Antibody Fv substitutions against a NIPSNAP domain-containing protein

The target is a NIPSNAP domain-containing protein from a Deltaproteobacteria bacterium: MIFIAFASFPQAHLKEAATAFLSLKTLPPSIQRRGPYFKIEEGSEIEIITFYEFSADYNDKAKKFLESRYKSFADVPNFSVRIEPRMDMQEALLKLQIKQQ

The starting Fv, numbered sequentially along each chain: VH: DVQLQESGPSLVKPSQTLSLTCSVTGDSVGARSWSWIRKFPGNRLEYMGYVSKLLIKVYNPSLKSRISITRDTSKNQYYLDLNSVTTEDTATYYCANTQYGYWGQGTLVTVSA VL: DIVLTQSPATLSVTPGNSVSLSCRASQSIRHRLHWYQQKSHESPRLLIKFTTQLMSGIPSRFSGSGSGTDFTLSINSVETEDFGMYFCQQSRKFPYTFGGGTKLEIK

All structures and outcomes here are model predictions, not experimental results.

The first mutant, heavy-chain Y50→L, ranks far worse than the starting sequence. The tyrosine hydrogen-bonds to target H13 and lies against both H13 and P77. Leucine cannot make that bond, which may matter in this background, but the mutant has no reliable placement to confirm it.

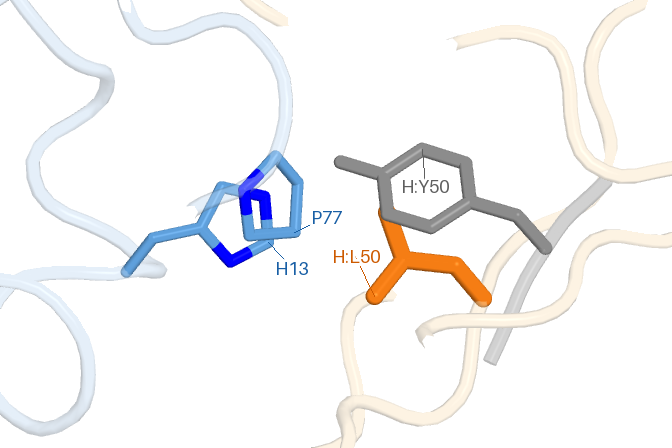
Heavy-chain Y50→L beside target H13 and P77, with the old side chain gray, the new one orange and target residues blue. Here and below, any dashes link polar atoms that lie close in one sampled model; the text goes by what most predictions agree on, which may be fewer bonds.

Combining heavy-chain S52→D and I56→Y with light-chain R30→K and F50→Y also ranks far worse. The original residues contact target E16, H13, E47 and F79/S80, respectively, and the new contacts are uncertain. Replacing a hydrogen-bond partner of E16 with another acid could cause repulsion, though no substitution is isolated.

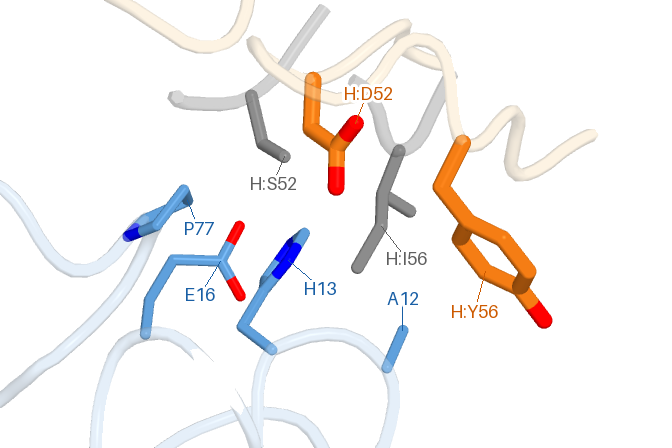
Heavy-chain S52→D and I56→Y with target A12, H13, E16 and P77.

Heavy-chain Q99→N and Y100→R, together with light-chain K93→R, are expected to enhance affinity. The shorter N99 keeps the hydrogen bonds to the backbone of target A74, V76 and N78. R100 trades tyrosine's packing and hydrogen bond for a salt bridge with target D75, and R93 reaches the backbone of target G43. Charge pairing is a plausible reason, but the credit belongs to the set. This mutant becomes the parent sequence.

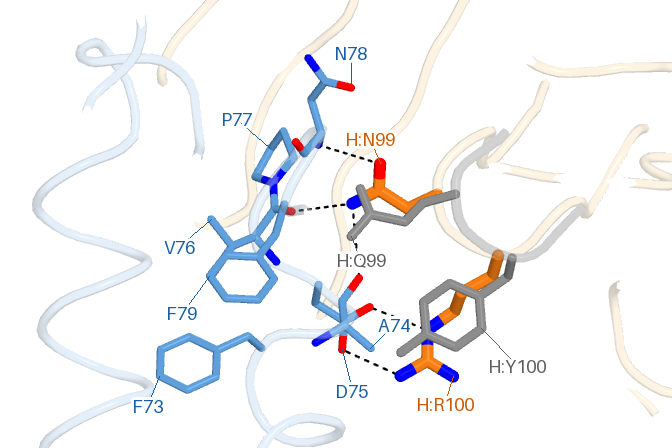
Heavy-chain Q99→N and Y100→R along target F73 through F79.

Light-chain F50→W ranks worse than the new parent sequence. Phenylalanine rests against target F79 and S80, and tryptophan keeps both while adding N78. The contacts do not explain the decline, but the larger ring evidently brings no advantage. F50 stays.

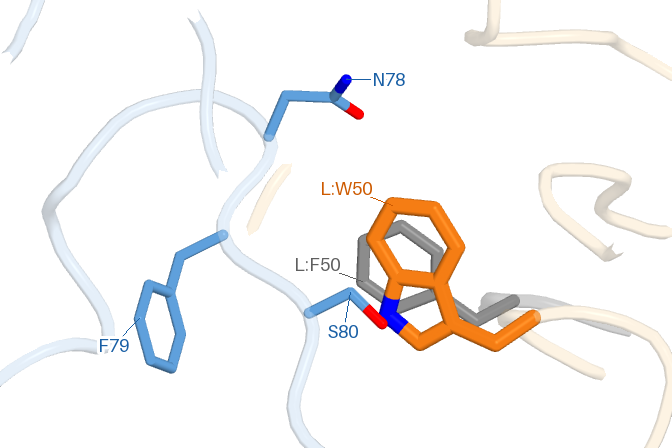
Light-chain F50→W with target N78, F79 and S80.

A mutant with heavy-chain A31→V and light-chain H34→N and S91→T is expected to reduce affinity. T91 keeps its backbone hydrogen bond to target N78 but loses the one from the side chain, and N34 gives up a faint contact with that same asparagine. V31, like alanine, only grazes target D75. Light-chain Y96 gains packing against N78, while light-chain R32 and F50 lose theirs against target E45 and F79. Disturbed bonding around N78 may be the cost.

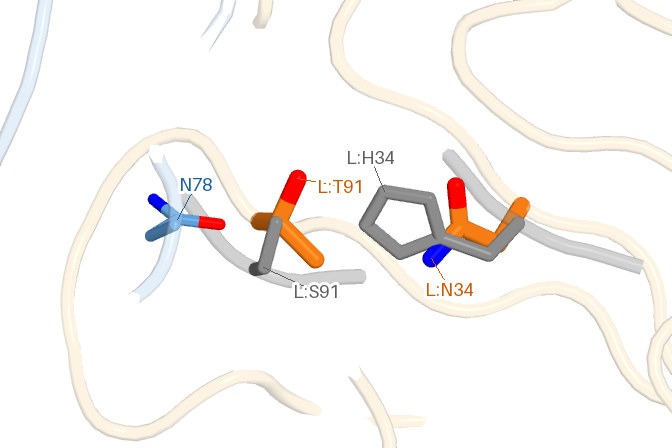
Light-chain S91→T and H34→N around target N78.

With heavy-chain S33→Y, S52→N and V58→I plus light-chain R32→S, the Fv ranks far worse and cannot be placed with confidence. In the parent sequence, light-chain R32 hydrogen-bonds to target S8 and N78 and forms a salt bridge with E45. Serine has neither the reach nor the charge for that role. This is a likely liability, although the heavy-chain changes near target P77, E16 and H13 may contribute.

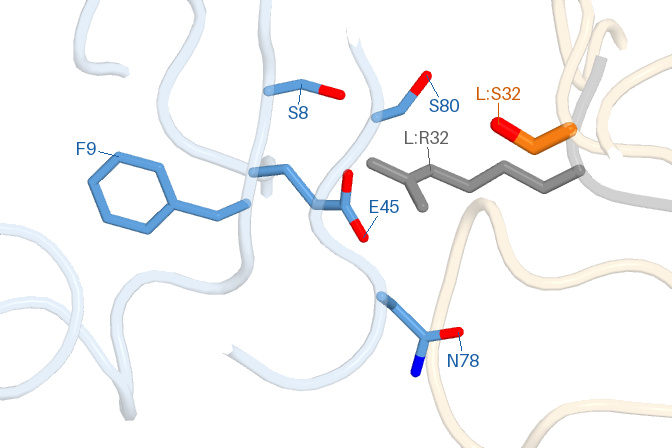
Light-chain R32→S among target S8, F9, E45, N78 and S80.

Light-chain R32→K, made alone, ranks better and is carried forward. Lysine retains the salt bridge with target E45 and hydrogen bonds to S8 and the N78 backbone. It sheds arginine's bonds to the S8 backbone and N78 side chain, along with the packing against E45. Losing contacts does not itself explain a gain; perhaps the smaller charged group fits this polar site more easily.

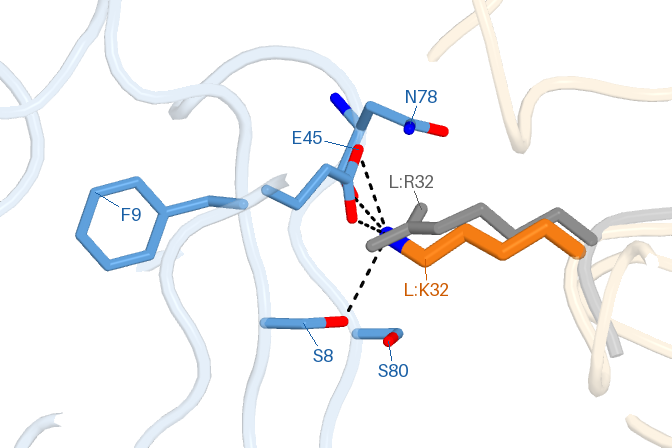
Light-chain R32→K among target S8, F9, E45, N78 and S80.

Heavy-chain S52→K and R100→Y with light-chain K32→T and F50→I are expected to reduce affinity sharply. No dependable complex emerges. The substitutions remove the positive partners of target D75 and E45, take away the ring beside F79 and S80, and put a long side chain where serine bonds to E16. Any of these could outweigh an attraction between the new lysine and E16.

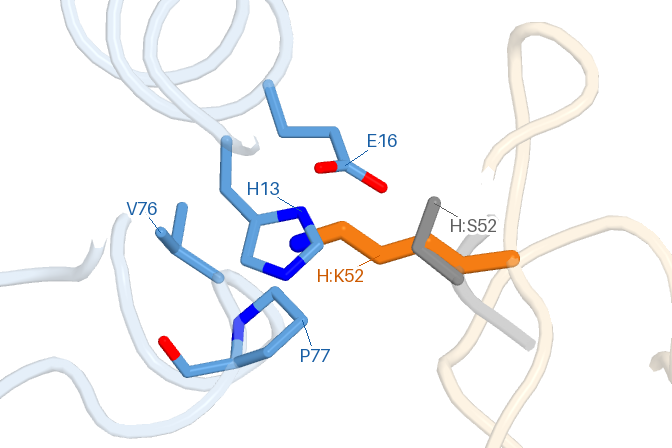
Heavy-chain S52→K, overlaid on the parent sequence's pose, with target H13, E16, V76 and P77.

The next mutant carries heavy-chain Y50→W, I56→L and R100→K with light-chain F50→Y, and it ranks far worse. The original residues meet target H13, D75 and the stretch from P77 to S80; where their replacements sit is unresolved. Each substitution keeps its broad chemical class, which suggests that exact shape or bonding geometry matters somewhere in this group.

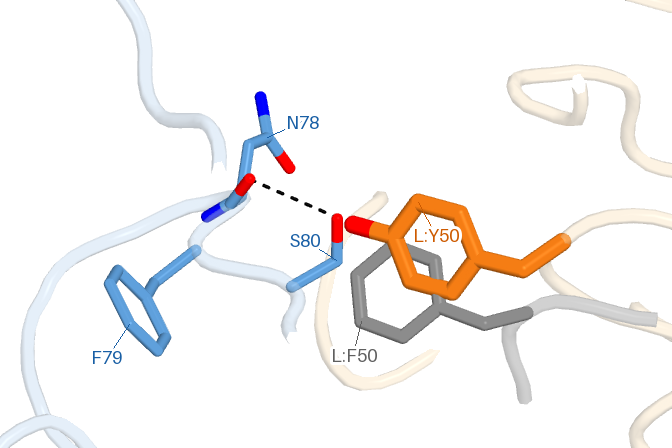
Light-chain F50→Y with target N78, F79 and S80.

A far worse ranking also follows heavy-chain L54→H with light-chain K32→R and S91→Q. In the parent sequence, L54 lies against target K15 and E16, while K32 and S91 both bond to N78. The mutant's binding geometry is uncertain. Restoring arginine undoes an isolated gain, and glutamine may be too long for the serine's place beside N78.

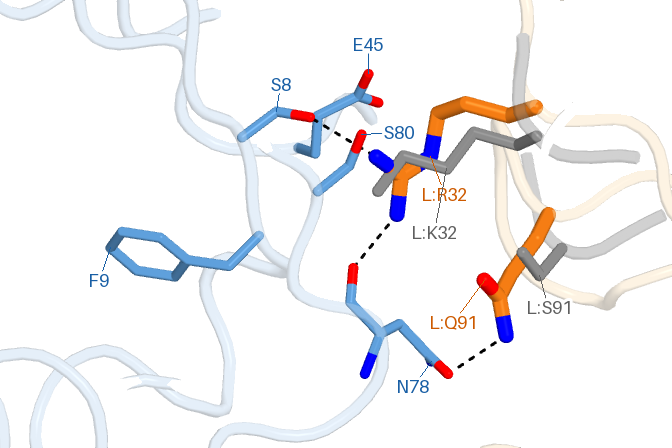
Light-chain K32→R and S91→Q with target S8, F9, E45, N78 and S80.

Heavy-chain A31→N and I56→S, joined by light-chain H31→N and R92→W, rank worse. Tryptophan spreads across target S44, E45 and E47, where arginine only brushes E45, and light-chain K32 and R93 gain contacts too. However, S56 no longer covers target H13, light-chain N31 loses the hydrogen bond to S80, and heavy-chain contacts with D75, P77 and E16 thin out. The added surface apparently fails to repay those losses.

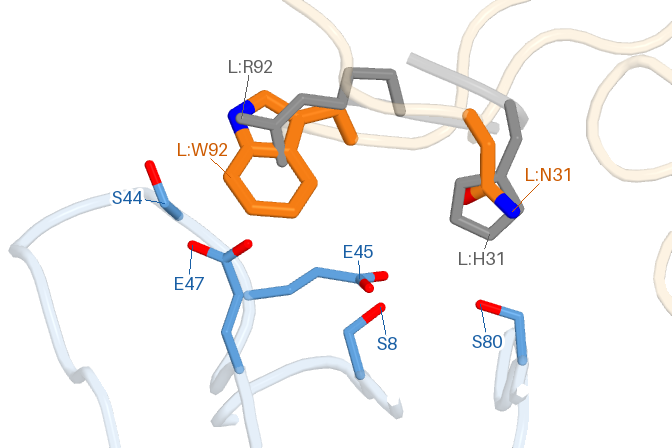
Light-chain R92→W and H31→N with target S8, S44, E45, E47 and S80.

Pairing heavy-chain A31→L and R100→Y with light-chain K32→R and R93→K is expected to reduce affinity greatly. Y100 offers target D75 a hydrogen bond in place of a salt bridge, and the heavy chain loses hydrogen bonds to target E16 and V76. L31 and K93 make little or no contact. Light-chain R32 recovers its wider network and R92 gains a salt bridge with target E45, yet these do not compensate. The result fits the preference for lysine at light-chain 32 and a possible benefit of charge at heavy-chain 100.

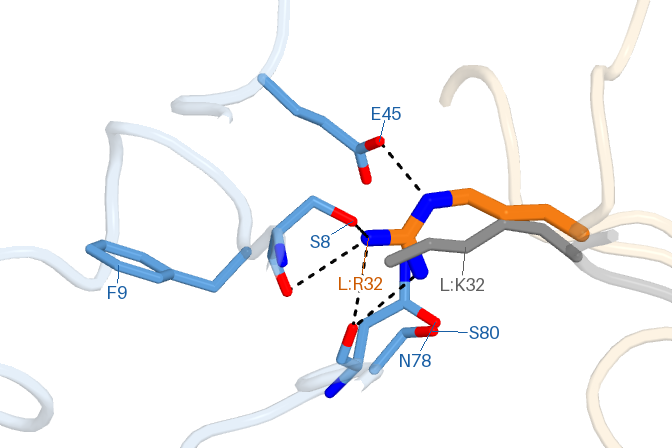
Light-chain K32→R with target S8, F9, E45, N78 and S80.

The mutant bearing heavy-chain Y50→W and N99→G and light-chain R92→S and Y96→R ranks far worse, with no trustworthy bound structure. Glycine removes the amide that bonds to the backbone of target V76 and N78, and tryptophan may crowd H13 and P77. The replaced light-chain residues have only marginal contacts, but their substitutions cannot be excluded as causes.

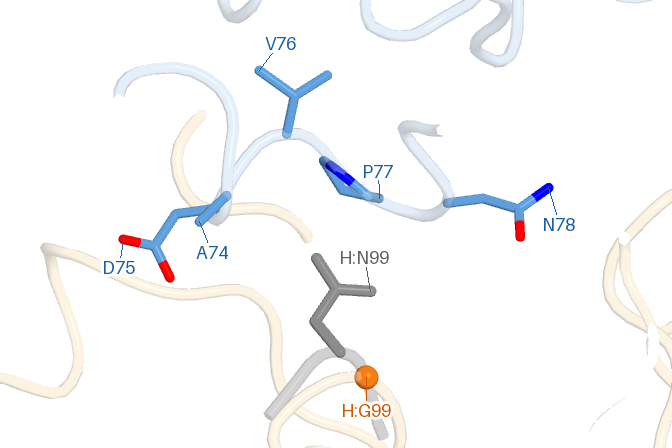
Heavy-chain N99→G, overlaid on the parent sequence's pose, with target A74 through N78.

Heavy-chain S33→A, Y50→L and I56→T with light-chain R30→G rank better, and all four enter the parent sequence. L50 still sits against target H13 and P77 without tyrosine's hydrogen bond. T56 keeps contact with H13 and adds a hydrogen bond to E16, which gains packing from heavy-chain S52 but loses its bonds to the backbone of heavy-chain K53 and L54. A33 remains peripheral, and G30 gives up the salt bridge with target E47. Because Y50→L alone ranks far worse in the starting sequence, its effect seems to depend on context. The new threonine bond may help, as may the other substitutions now present.

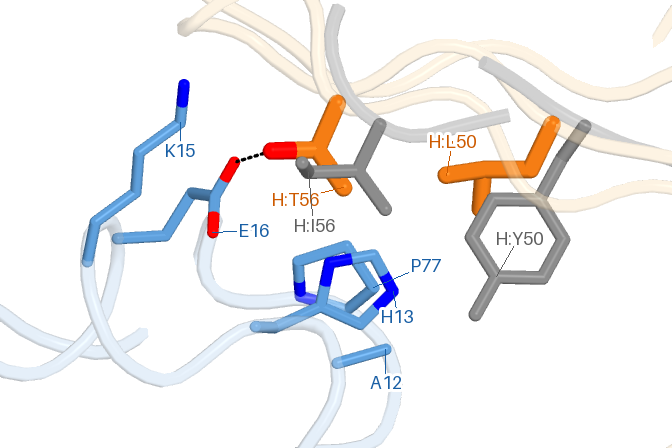
Heavy-chain Y50→L and I56→T with target A12, H13, K15, E16 and P77.

Heavy-chain L50→A and V58→A plus light-chain R92→H rank far worse than this parent sequence. A50 no longer reaches target H13 or P77, A58 loses its glancing contacts, and heavy-chain N99 stops packing against P77. H92 only skims target E45, whereas arginine forms a salt bridge with E47. Both lost packing and lost charge pairing could be responsible.

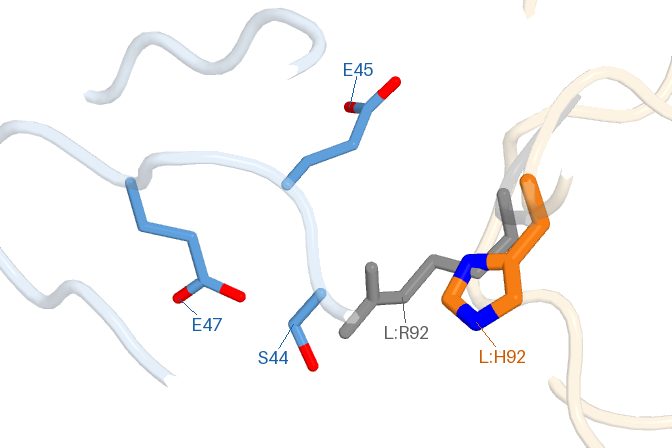
Light-chain R92→H with target S44, E45 and E47.

The best design overall carries heavy-chain S33→A, Y50→L, I56→T, Q99→N and Y100→R, and light-chain R30→G, R32→K and K93→R. It ranks far better than the start, and its interface is predicted with confidence.

Its sequence: VH: DVQLQESGPSLVKPSQTLSLTCSVTGDSVGARAWSWIRKFPGNRLEYMGLVSKLLTKVYNPSLKSRISITRDTSKNQYYLDLNSVTTEDTATYYCANTNRGYWGQGTLVTVSA VL: DIVLTQSPATLSVTPGNSVSLSCRASQSIGHKLHWYQQKSHESPRLLIKFTTQLMSGIPSRFSGSGSGTDFTLSINSVETEDFGMYFCQQSRRFPYTFGGGTKLEIK

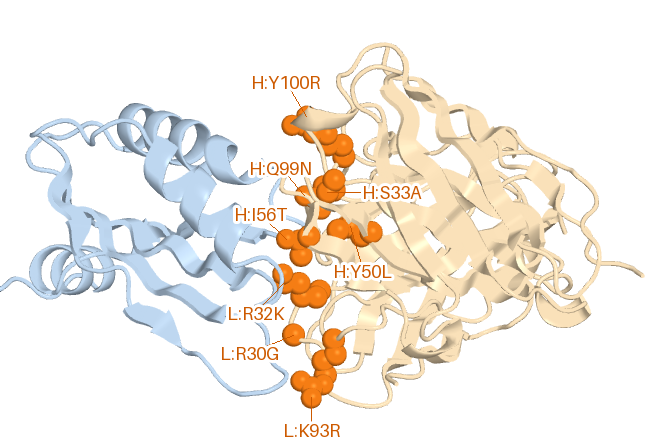
The final complex, with the target pale blue, the Fv pale orange and side chains that differ from the start as orange spheres.

The predictions favor a binder that meets this target's acidic residues with positive charge: heavy-chain R32 and R100 at D75, light-chain K32 at E45, and light-chain R92 at E47. Lysine over arginine at light-chain 32 is the only gain traced to a single substitution. They also favor compact polar side chains, with heavy-chain N99 bonding to the backbone of target A74, V76 and N78, light-chain S91 to N78, and heavy-chain S52 and T56 to E16.

The preferred packing comes from heavy-chain L50 against target H13 and P77, heavy-chain L54 against K15 and E16, and light-chain F50 against F79 and S80, where light-chain H31 adds a hydrogen bond. The predictions argue against tryptophan at light-chain 50 and against introducing heavy-chain L50 alone into the starting sequence. Less firmly, because these changes come only in groups, they disfavor removing the charge at light-chain 32 or heavy-chain 100, enlarging heavy-chain S52 or light-chain S91, and cutting heavy-chain 50 back to alanine or 99 to glycine.